# Mutating an antibody Fv against a Sporomusaceae DUF2922 protein

The starting design was an antibody Fv that sat across strands, loops and part of a helix of its target, a DUF2922 domain-containing protein from Sporomusaceae.

Target sequence: MADTNTKTLELVFITEANKEVTVVVKDPKDGVTLAEAQAVMATIIAKNIFSSTSGDLVTAKEAQIRQLAITELT

Starting design: VH: QVQLVQSGAEVKKPGASVKVSCKASGYTFTDYLINWVRQAPGQGLEWMGWIAPINGKTNYAQKVQGRVTMTADTSTSTAYMDLRSLRSDDTAVYYCARYNTKKDLFGMDVWGQGTTVTVSS VL: DIVMTQTPLSLSVTPGQPASISCKSSQSLLDSNGDNYLYWYLQKPGQPPQLLIYKGSNRFSGVPDRFSGSGSGTDFTLKISRVEAEDVGIYYCMQDFDLPFTFGQGTKVEIK

Modelled complex:
Amino acid sequence: MADTNTKTLELVFITEANKEVTVVVKDPKDGVTLAEAQAVMATIIAKNIFSSTSGDLVTAKEAQIRQLAITELT
Amino acid sequence: QVQLVQSGAEVKKPGASVKVSCKASGYTFTDYLINWVRQAPGQGLEWMGWIAPINGKTNYAQKVQGRVTMTADTSTSTAYMDLRSLRSDDTAVYYCARYNTKKDLFGMDVWGQGTTVTVSS
Amino acid sequence: DIVMTQTPLSLSVTPGQPASISCKSSQSLLDSNGDNYLYWYLQKPGQPPQLLIYKGSNRFSGVPDRFSGSGSGTDFTLKISRVEAEDVGIYYCMQDFDLPFTFGQGTKVEIK
């Protein structure tokens, strides 16, 4: 009955201008842990590989899974 | 237990520099920003800036821009605030505070004991 | 810069009586997620500031339930339902909505 089940991993950072920026990872592996997400976020911040309109990333706020289920009506 | 321990009191003459240390323990130093806040005698709290120990990024209050340098040594879990070209109105107690943005946005949740800096001729 | 204005600047309270402190910001501290970037700190005599209330109304760990924060946007209030001797000190509101972070002038609370 459910035709679609999509997952995204949302990595929420704080920038040097004290603003939130979310990096979205599509189709994350099942069972991603907070520890794994935090390790990725620390690497992203340390490598300074993202640029935003509010400056570079300086710390992590949170990580979350967003899941959308679409059920077709028949 | 999360703790910030600062260096001892300093007496300086106008035009000199001061470097205050802030040693962190009980948490992962690189996960949190360190703010510096000062308080002149009988006055309120004034934010001076912060440093991100993980990558060395800083943000300074405009009033001290050009006279302050904030650094962090991740091998010793210690933050430093270096204030140059001291003036008598820099006389204050200087605090470091951990800035906690994780999840609940607790703000400056842990403070050091303060370092008194006196600037007099 | 966001200006934080506290009233009163001084408050003398009979032990066991309530106290109320107002903090007004020059612009809204409410973000699109419904969070108010407003904090209350207590600085007891001879001590560094300590966090009491975060995000407008949430008590920090270990803070007695006689402390409560309320308000939203530009108008915030800290209440102490029954003032005790250990509550003496200077209370500051602070915002981290925008840089630079700014504090109110402080409210000195004394026991009379």

All structures and outcomes here were computed, so they are plausible predictions that no measurement has confirmed. Heavy- and light-chain residues carry the prefixes H: and L:, target residues have no prefix, and numbering is sequential along each chain.

H:Leu33, H:Trp50, H:Ala52 and H:Lys57 surrounded Val58, while H:Ile54 rested against the helix. CDR-H3 ran alongside Thr59, Ala60 and Lys61, and CDR-L3 met Ala17, Asn18 and Lys19. Each step was compared with the baseline, meaning the best design up to that point.

## Step 1: H:Phe106 to His

Mutating H:Phe106 to His left predicted affinity about the same. Neither ring made steady contact with the target from this CDR-H3 position. Elsewhere, H:Thr101 lost its hydrogen bond to Ala60 and L:Lys55 came near the like-charged Lys61. The starting design remained the baseline.

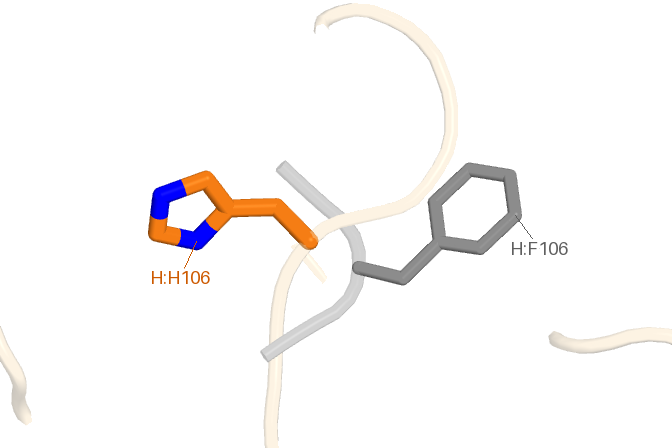
H:Phe106 to His, with the old side chain gray and the new one orange; target residues, blue in close-ups, were too distant to draw here. Each close-up shows one of several predicted models, with close polar atoms joined by dashes; the text follows the consensus of the predictions, so the two can differ.

## Step 2: H:Thr101 to Ala

Changing H:Thr101 to Ala was predicted to diminish binding greatly, and it was not kept. This CDR-H3 threonine had touched Ile14 and Thr59 and hydrogen-bonded to the Ala60 backbone. The variant could not be placed reliably, but the missing hydroxyl and smaller packing surface were plausible causes.

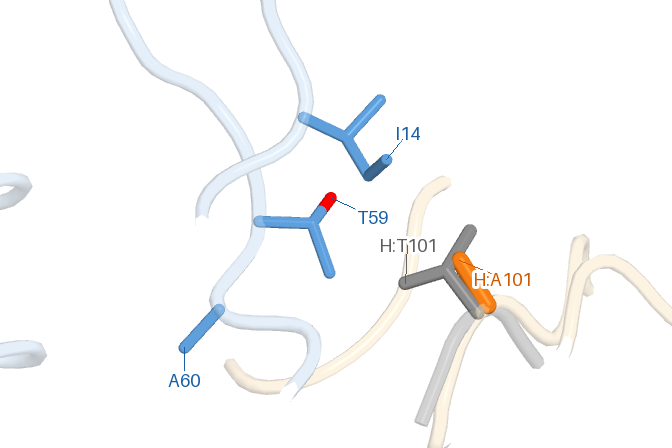
H:Thr101 to Ala, with target Ile14, Thr59 and Ala60.

## Step 3: H:Thr101 to Trp

With H:Thr101 mutated to Trp, predicted affinity decreased sharply and the baseline stood. No dependable pose emerged. Since both a smaller and a much larger residue had lost, the spot between Ile14 and Ala60 probably suited threonine's compact shape and hydroxyl.

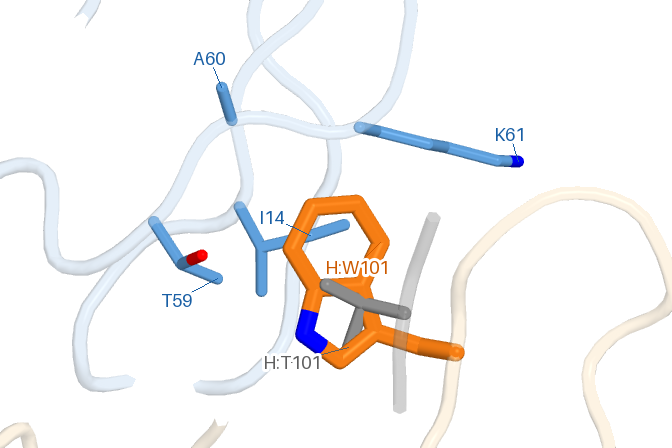
H:Thr101 to Trp, with target Ile14, Thr59, Ala60 and Lys61.

## Step 4: H:Lys57 to Arg, H:Lys102 to Leu, L:Leu99 to Met

The combination of H:Lys57 to Arg, H:Lys102 to Leu and L:Leu99 to Met was far inferior by the score and was dropped. In the baseline, H:Lys57 lay against Val58 and formed a salt bridge with Asp56, H:Lys102 grazed Gln38, Ala60 and Lys61, and L:Leu99 covered Ala17. The new contacts were uncertain, and no single mutation could be blamed.

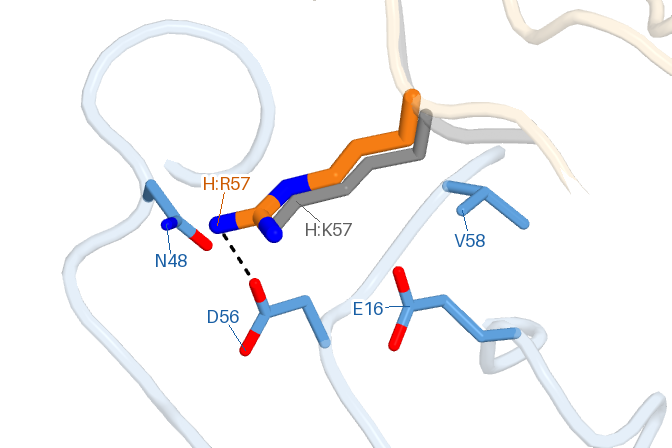
H:Lys57 to Arg, with target Glu16, Asn48, Asp56 and Val58.

## Step 5: H:Lys103 to Ile

Mutating H:Lys103 to Ile was expected to reduce affinity greatly, so lysine stayed. This CDR-H3 residue had made a backbone-to-backbone hydrogen bond with Lys61, which isoleucine could in principle also make. The contacts therefore did not explain the loss, and the variant's placement was unresolved.

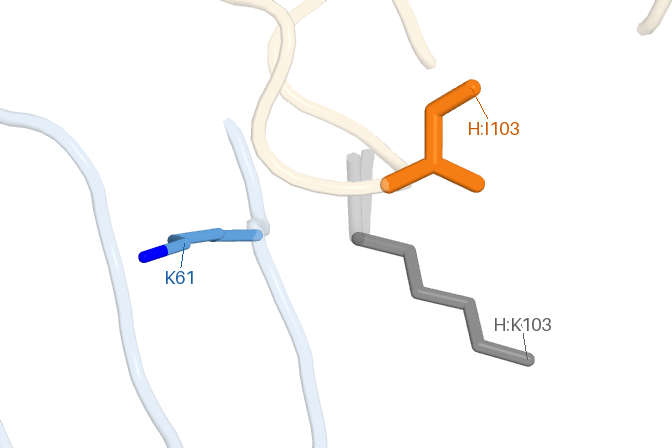
H:Lys103 to Ile, beside target Lys61.

## Step 6: H:Lys103 to Ser

Predicted affinity decreased when H:Lys103 was changed to Ser, though less than with isoleucine, and the baseline held. A small polar residue may have disturbed the loop less than a branched hydrophobic one. Without a trustworthy pose, the fate of the bond to Lys61 was unknown.

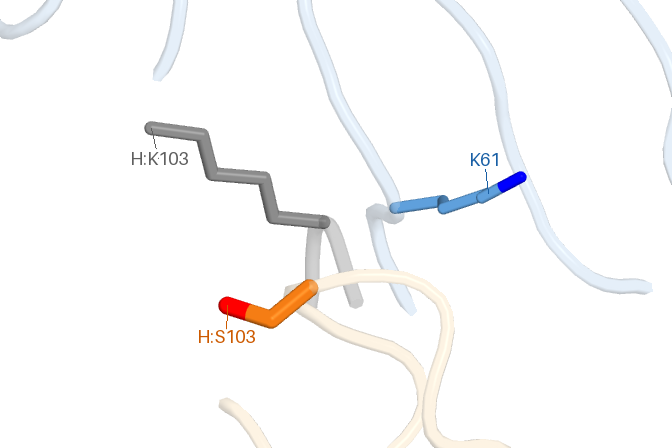
H:Lys103 to Ser, beside target Lys61.

## Step 7: H:Lys103 to Ala

The H:Lys103 to Ala variant was inferior by the score and was set aside. It too lacked a well-defined pose. Every replacement had fallen short of lysine, suggesting that its length or charge supported the loop in a way the backbone contact with Lys61 did not reveal.

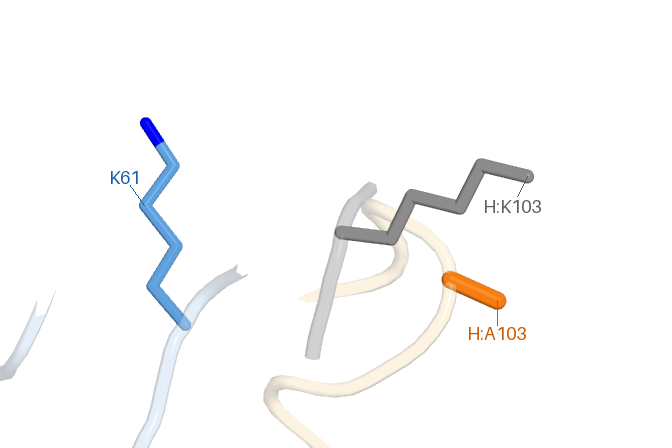
H:Lys103 to Ala, beside target Lys61.

## Step 8: H:Asp31 to Glu, H:Leu33 to Asp, H:Ile54 to Trp

Together, H:Asp31 to Glu, H:Leu33 to Asp and H:Ile54 to Trp were predicted to diminish binding severely, and none was retained. Previously, the H:Asp31 backbone had bonded to Thr59, H:Leu33 had touched Val58, and H:Ile54 had met the helix. A charge beside Val58 or a bulky ring at the helix could each have hurt, but the variant had no reliable pose and this step did not separate them.

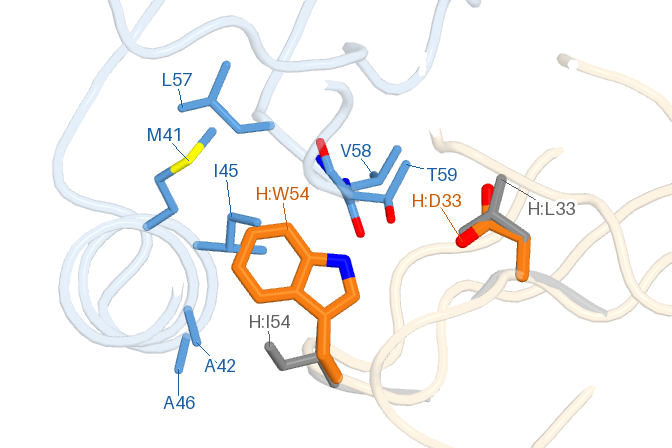
H:Ile54 to Trp and H:Leu33 to Asp, laid onto the baseline pose, with target residues including Ala42, Ile45, Ala46 and Val58.

## Step 9: H:Ile54 to Trp

On its own, H:Ile54 to Trp caused a large decrease in predicted affinity and was rejected. From CDR-H2, isoleucine had fitted against Ala42, Ile45 and Ala46, a nonpolar patch on the helix. The broad, rigid indole may not have matched that surface, although its position could not be established.

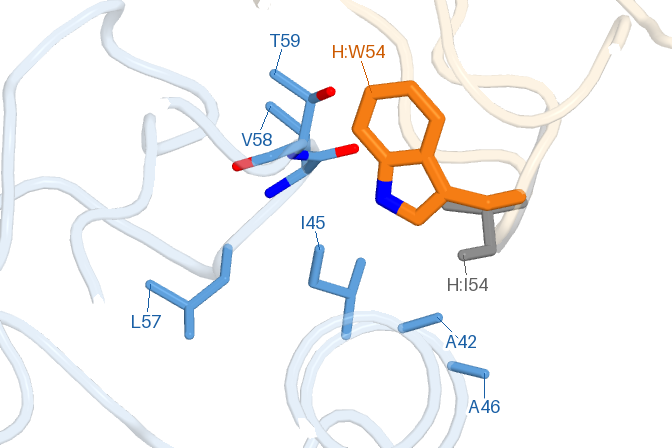
H:Ile54 to Trp, laid onto the baseline pose, with target residues including Ala42, Ile45 and Ala46.

## Step 10: H:Ile54 to Tyr

Changing H:Ile54 to Tyr was expected to reduce affinity steeply, leaving the baseline in place. The modelled complex was again uncertain. Tyrosine's flat ring or its polar hydroxyl might have been a poor match for the helix patch that isoleucine had covered.

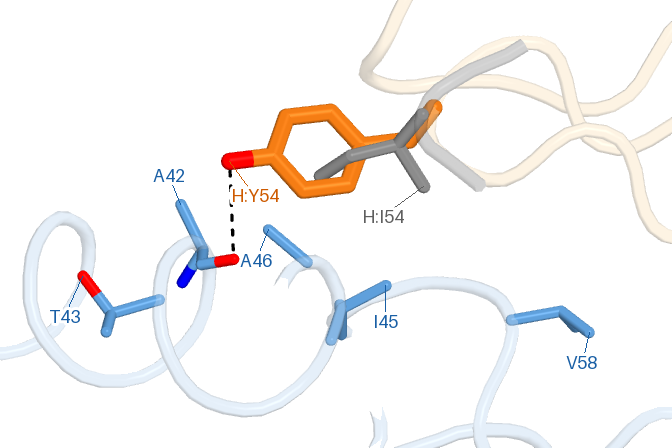
H:Ile54 to Tyr, with target Ala42, Thr43, Ile45, Ala46 and Val58.

## Step 11: H:Leu105 to Gln, L:Asn33 to Ile, L:Asp98 to Leu

A variant carrying H:Leu105 to Gln, L:Asn33 to Ile and L:Asp98 to Leu was inferior by the score and went no further. H:Leu105 had leaned on Lys61, L:Asn33 had brushed Glu20, and L:Asp98 had formed a salt bridge with Lys19. Leucine could not preserve that charge pair, but with simultaneous changes and no firm pose, this was only one possible cause.

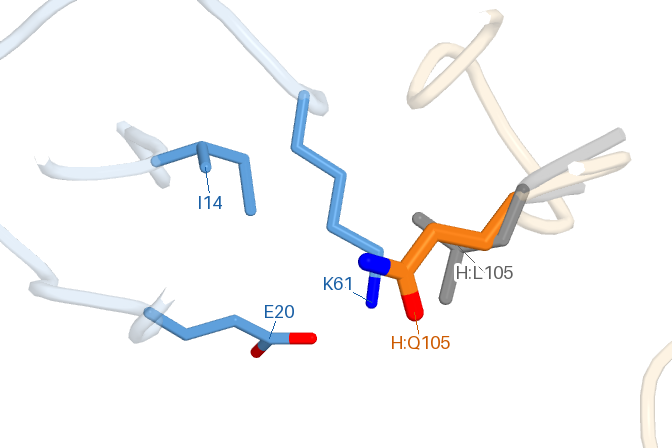
H:Leu105 to Gln, with target Ile14, Glu20 and Lys61.

## Step 12: H:Ile54 to Phe

Predicted affinity decreased greatly on mutating H:Ile54 to Phe, so isoleucine was kept. The variant could not be positioned with confidence. Because phenylalanine is hydrophobic and has no hydroxyl, the problem shared by the aromatics was probably ring shape against Ala42, Ile45 and Ala46.

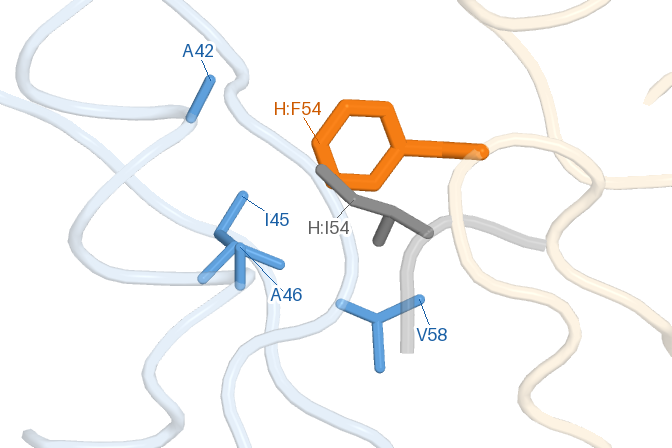
H:Ile54 to Phe, with target Ala42, Ile45, Ala46 and Val58.

## Step 13: H:Lys57 to Glu

The charge reversal H:Lys57 to Glu was predicted to diminish binding drastically and was discarded. Lysine had laid its aliphatic stem on Val58 and paired its charge with Asp56. No reliable pose was found, but glutamate would probably have been repelled by Asp56 and nearby Glu16.

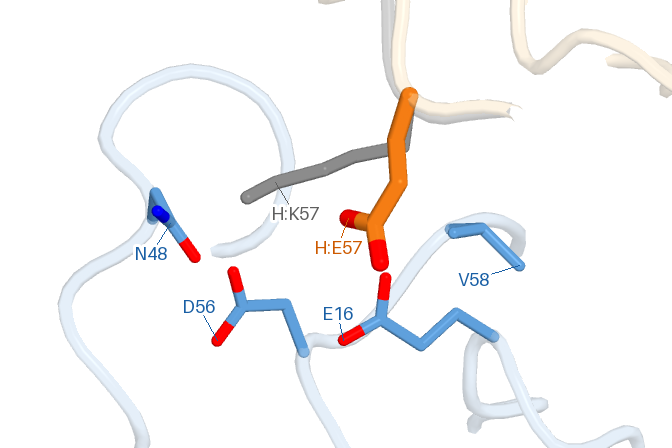
H:Lys57 to Glu, laid onto the baseline pose, with target Glu16, Asn48, Asp56 and Val58.

## Step 14: H:Leu33 to Tyr

Mutating H:Leu33 to Tyr gave a design far inferior by the score, and the starting design was still the baseline. This CDR-H1 leucine had belonged to the cluster around Val58. Tyrosine may have crowded that cluster, though the new arrangement remained unclear.

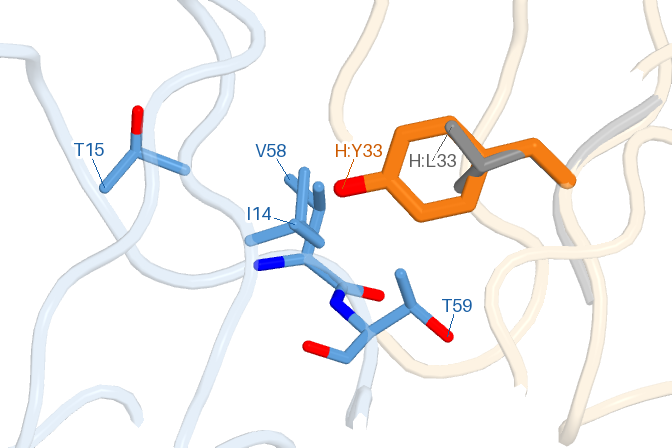
H:Leu33 to Tyr, laid onto the baseline pose, with target Ile14, Thr15, Val58 and Thr59.

## Step 15: H:Trp50 to Lys, H:Asp104 to Asn, H:Phe106 to His

Combining H:Trp50 to Lys, H:Asp104 to Asn and H:Phe106 to His was predicted to boost binding, and all three entered the baseline. Where tryptophan had rested on Glu16 and Val58, lysine hydrogen-bonded to the Glu16 backbone. From positions that had lacked steady contacts, H:Asn104 touched and hydrogen-bonded to Lys61, and H:His106 bonded to Asn18.

Hydrogen bonds also appeared from H:Asn59 to Glu16, H:Lys102 to the Ala60 backbone and L:Asp96 to Asn18. H:Lys103 lost its backbone bond to Lys61, and L:Leu99 left Ala17. Adding positive charge near Glu16 and polar partners in CDR-H3 may have helped. The histidine alone had made no difference in step 1, so the gain apparently needed at least one of the other mutations.

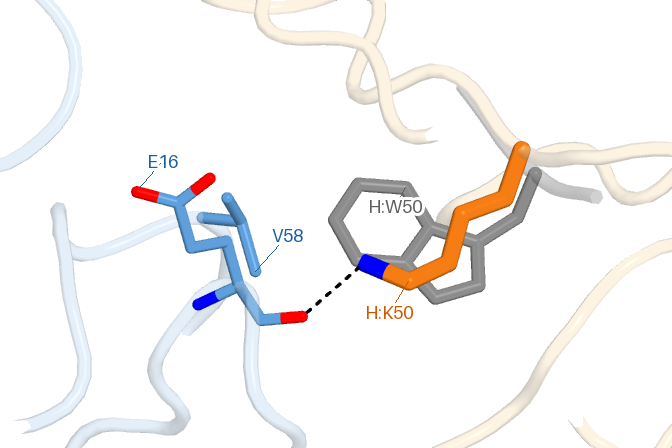
H:Trp50 to Lys, with target Glu16 and Val58.

## Step 16: L:Tyr37 to Arg

With L:Tyr37 changed to Arg, predicted affinity increased, and the mutation was carried forward. This CDR-L1 tyrosine had only skimmed Asn18 and Glu20, and arginine only skimmed Asn18. Elsewhere, H:Leu33 gained packing with Thr59, H:Asn59 with Glu16 and H:Tyr99 with Asn18, while H:Thr101 lost its packing with Thr59 and L:Asp96 its new bond to Asn18. Arginine's own contacts did not explain the gain, which may have come from a resettling of the interface.

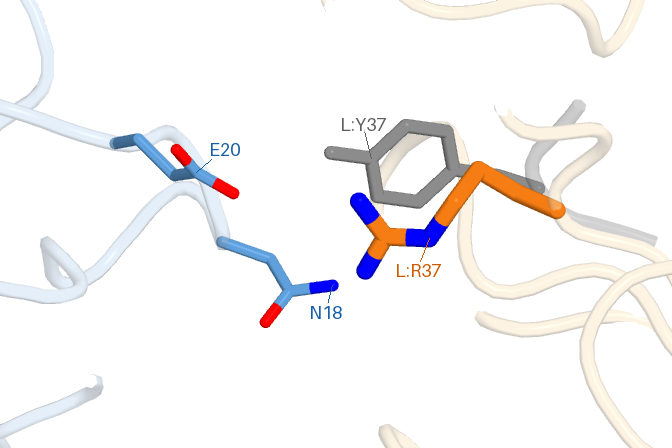
L:Tyr37 to Arg, with target Asn18 and Glu20.

## Step 17: H:Gly107 to Ala

Mutating H:Gly107 to Ala was expected to enhance affinity, and this variant became the baseline. Neither residue contacted the target steadily, but neighbouring H:His106 gained a hydrogen bond to Lys61 and L:Asp96 regained its bond to Asn18. Alanine allows less backbone freedom than glycine, so it may have steadied CDR-H3.

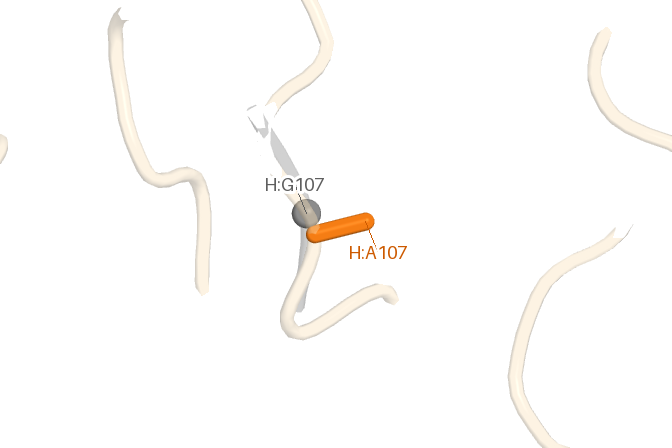
H:Gly107 to Ala, with no target residue near enough to draw.

## Step 18: H:Ile54 to Arg

Changing H:Ile54 to Arg left predicted affinity essentially unchanged, and the baseline kept isoleucine. Arginine lay against the same Ala42, Ile45 and Ala46, while L:Asp96 lost the bond it had regained. Its flexible aliphatic stem may have followed the helix as rigid rings could not, although the aromatics had been tried on an earlier baseline.

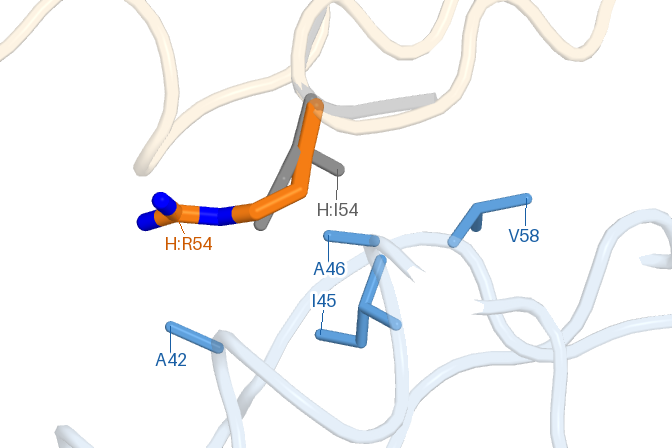
H:Ile54 to Arg, with target Ala42, Ile45, Ala46 and Val58.

## The final design

The best design came from step 17 and carried H:Trp50 to Lys, H:Asp104 to Asn, H:Phe106 to His, H:Gly107 to Ala and L:Tyr37 to Arg. It was far superior to the start by the score, and its interface was predicted with moderate confidence.

Final design: VH: QVQLVQSGAEVKKPGASVKVSCKASGYTFTDYLINWVRQAPGQGLEWMGKIAPINGKTNYAQKVQGRVTMTADTSTSTAYMDLRSLRSDDTAVYYCARYNTKKNLHAMDVWGQGTTVTVSS VL: DIVMTQTPLSLSVTPGQPASISCKSSQSLLDSNGDNRLYWYLQKPGQPPQLLIYKGSNRFSGVPDRFSGSGSGTDFTLKISRVEAEDVGIYYCMQDFDLPFTFGQGTKVEIK

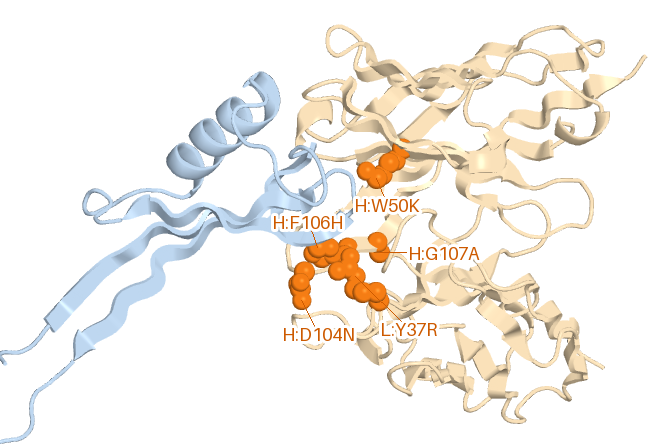
The whole final complex, with the target pale blue, the binder pale orange and side chains that differ from the start as orange spheres.

## What this target wanted from a binder

The predictions favored aliphatic packing on Val58 and the helix: leucine at H:33, and isoleucine at H:54, where arginine was also tolerated. They favored threonine at H:101 against Ile14 and the Ala60 backbone, lysine at H:57 paired with Asp56, and, for unclear reasons, lysine at H:103.

Around that core, the best model was largely polar. H:Lys50 met the Glu16 backbone, and H:Asn104 and H:His106 met Lys61, though these were favored only as a set. H:Tyr99, L:Asp96 and L:Phe101 held Asn18, and L:Asp98 paired with Lys19. Arginine at L:37 and alanine at H:107 each improved predicted binding with little or no direct contact.

The predictions argued against aromatic rings at H:54, tyrosine at H:33, a negative charge at H:57, alanine or tryptophan at H:101, and isoleucine, serine or alanine at H:103.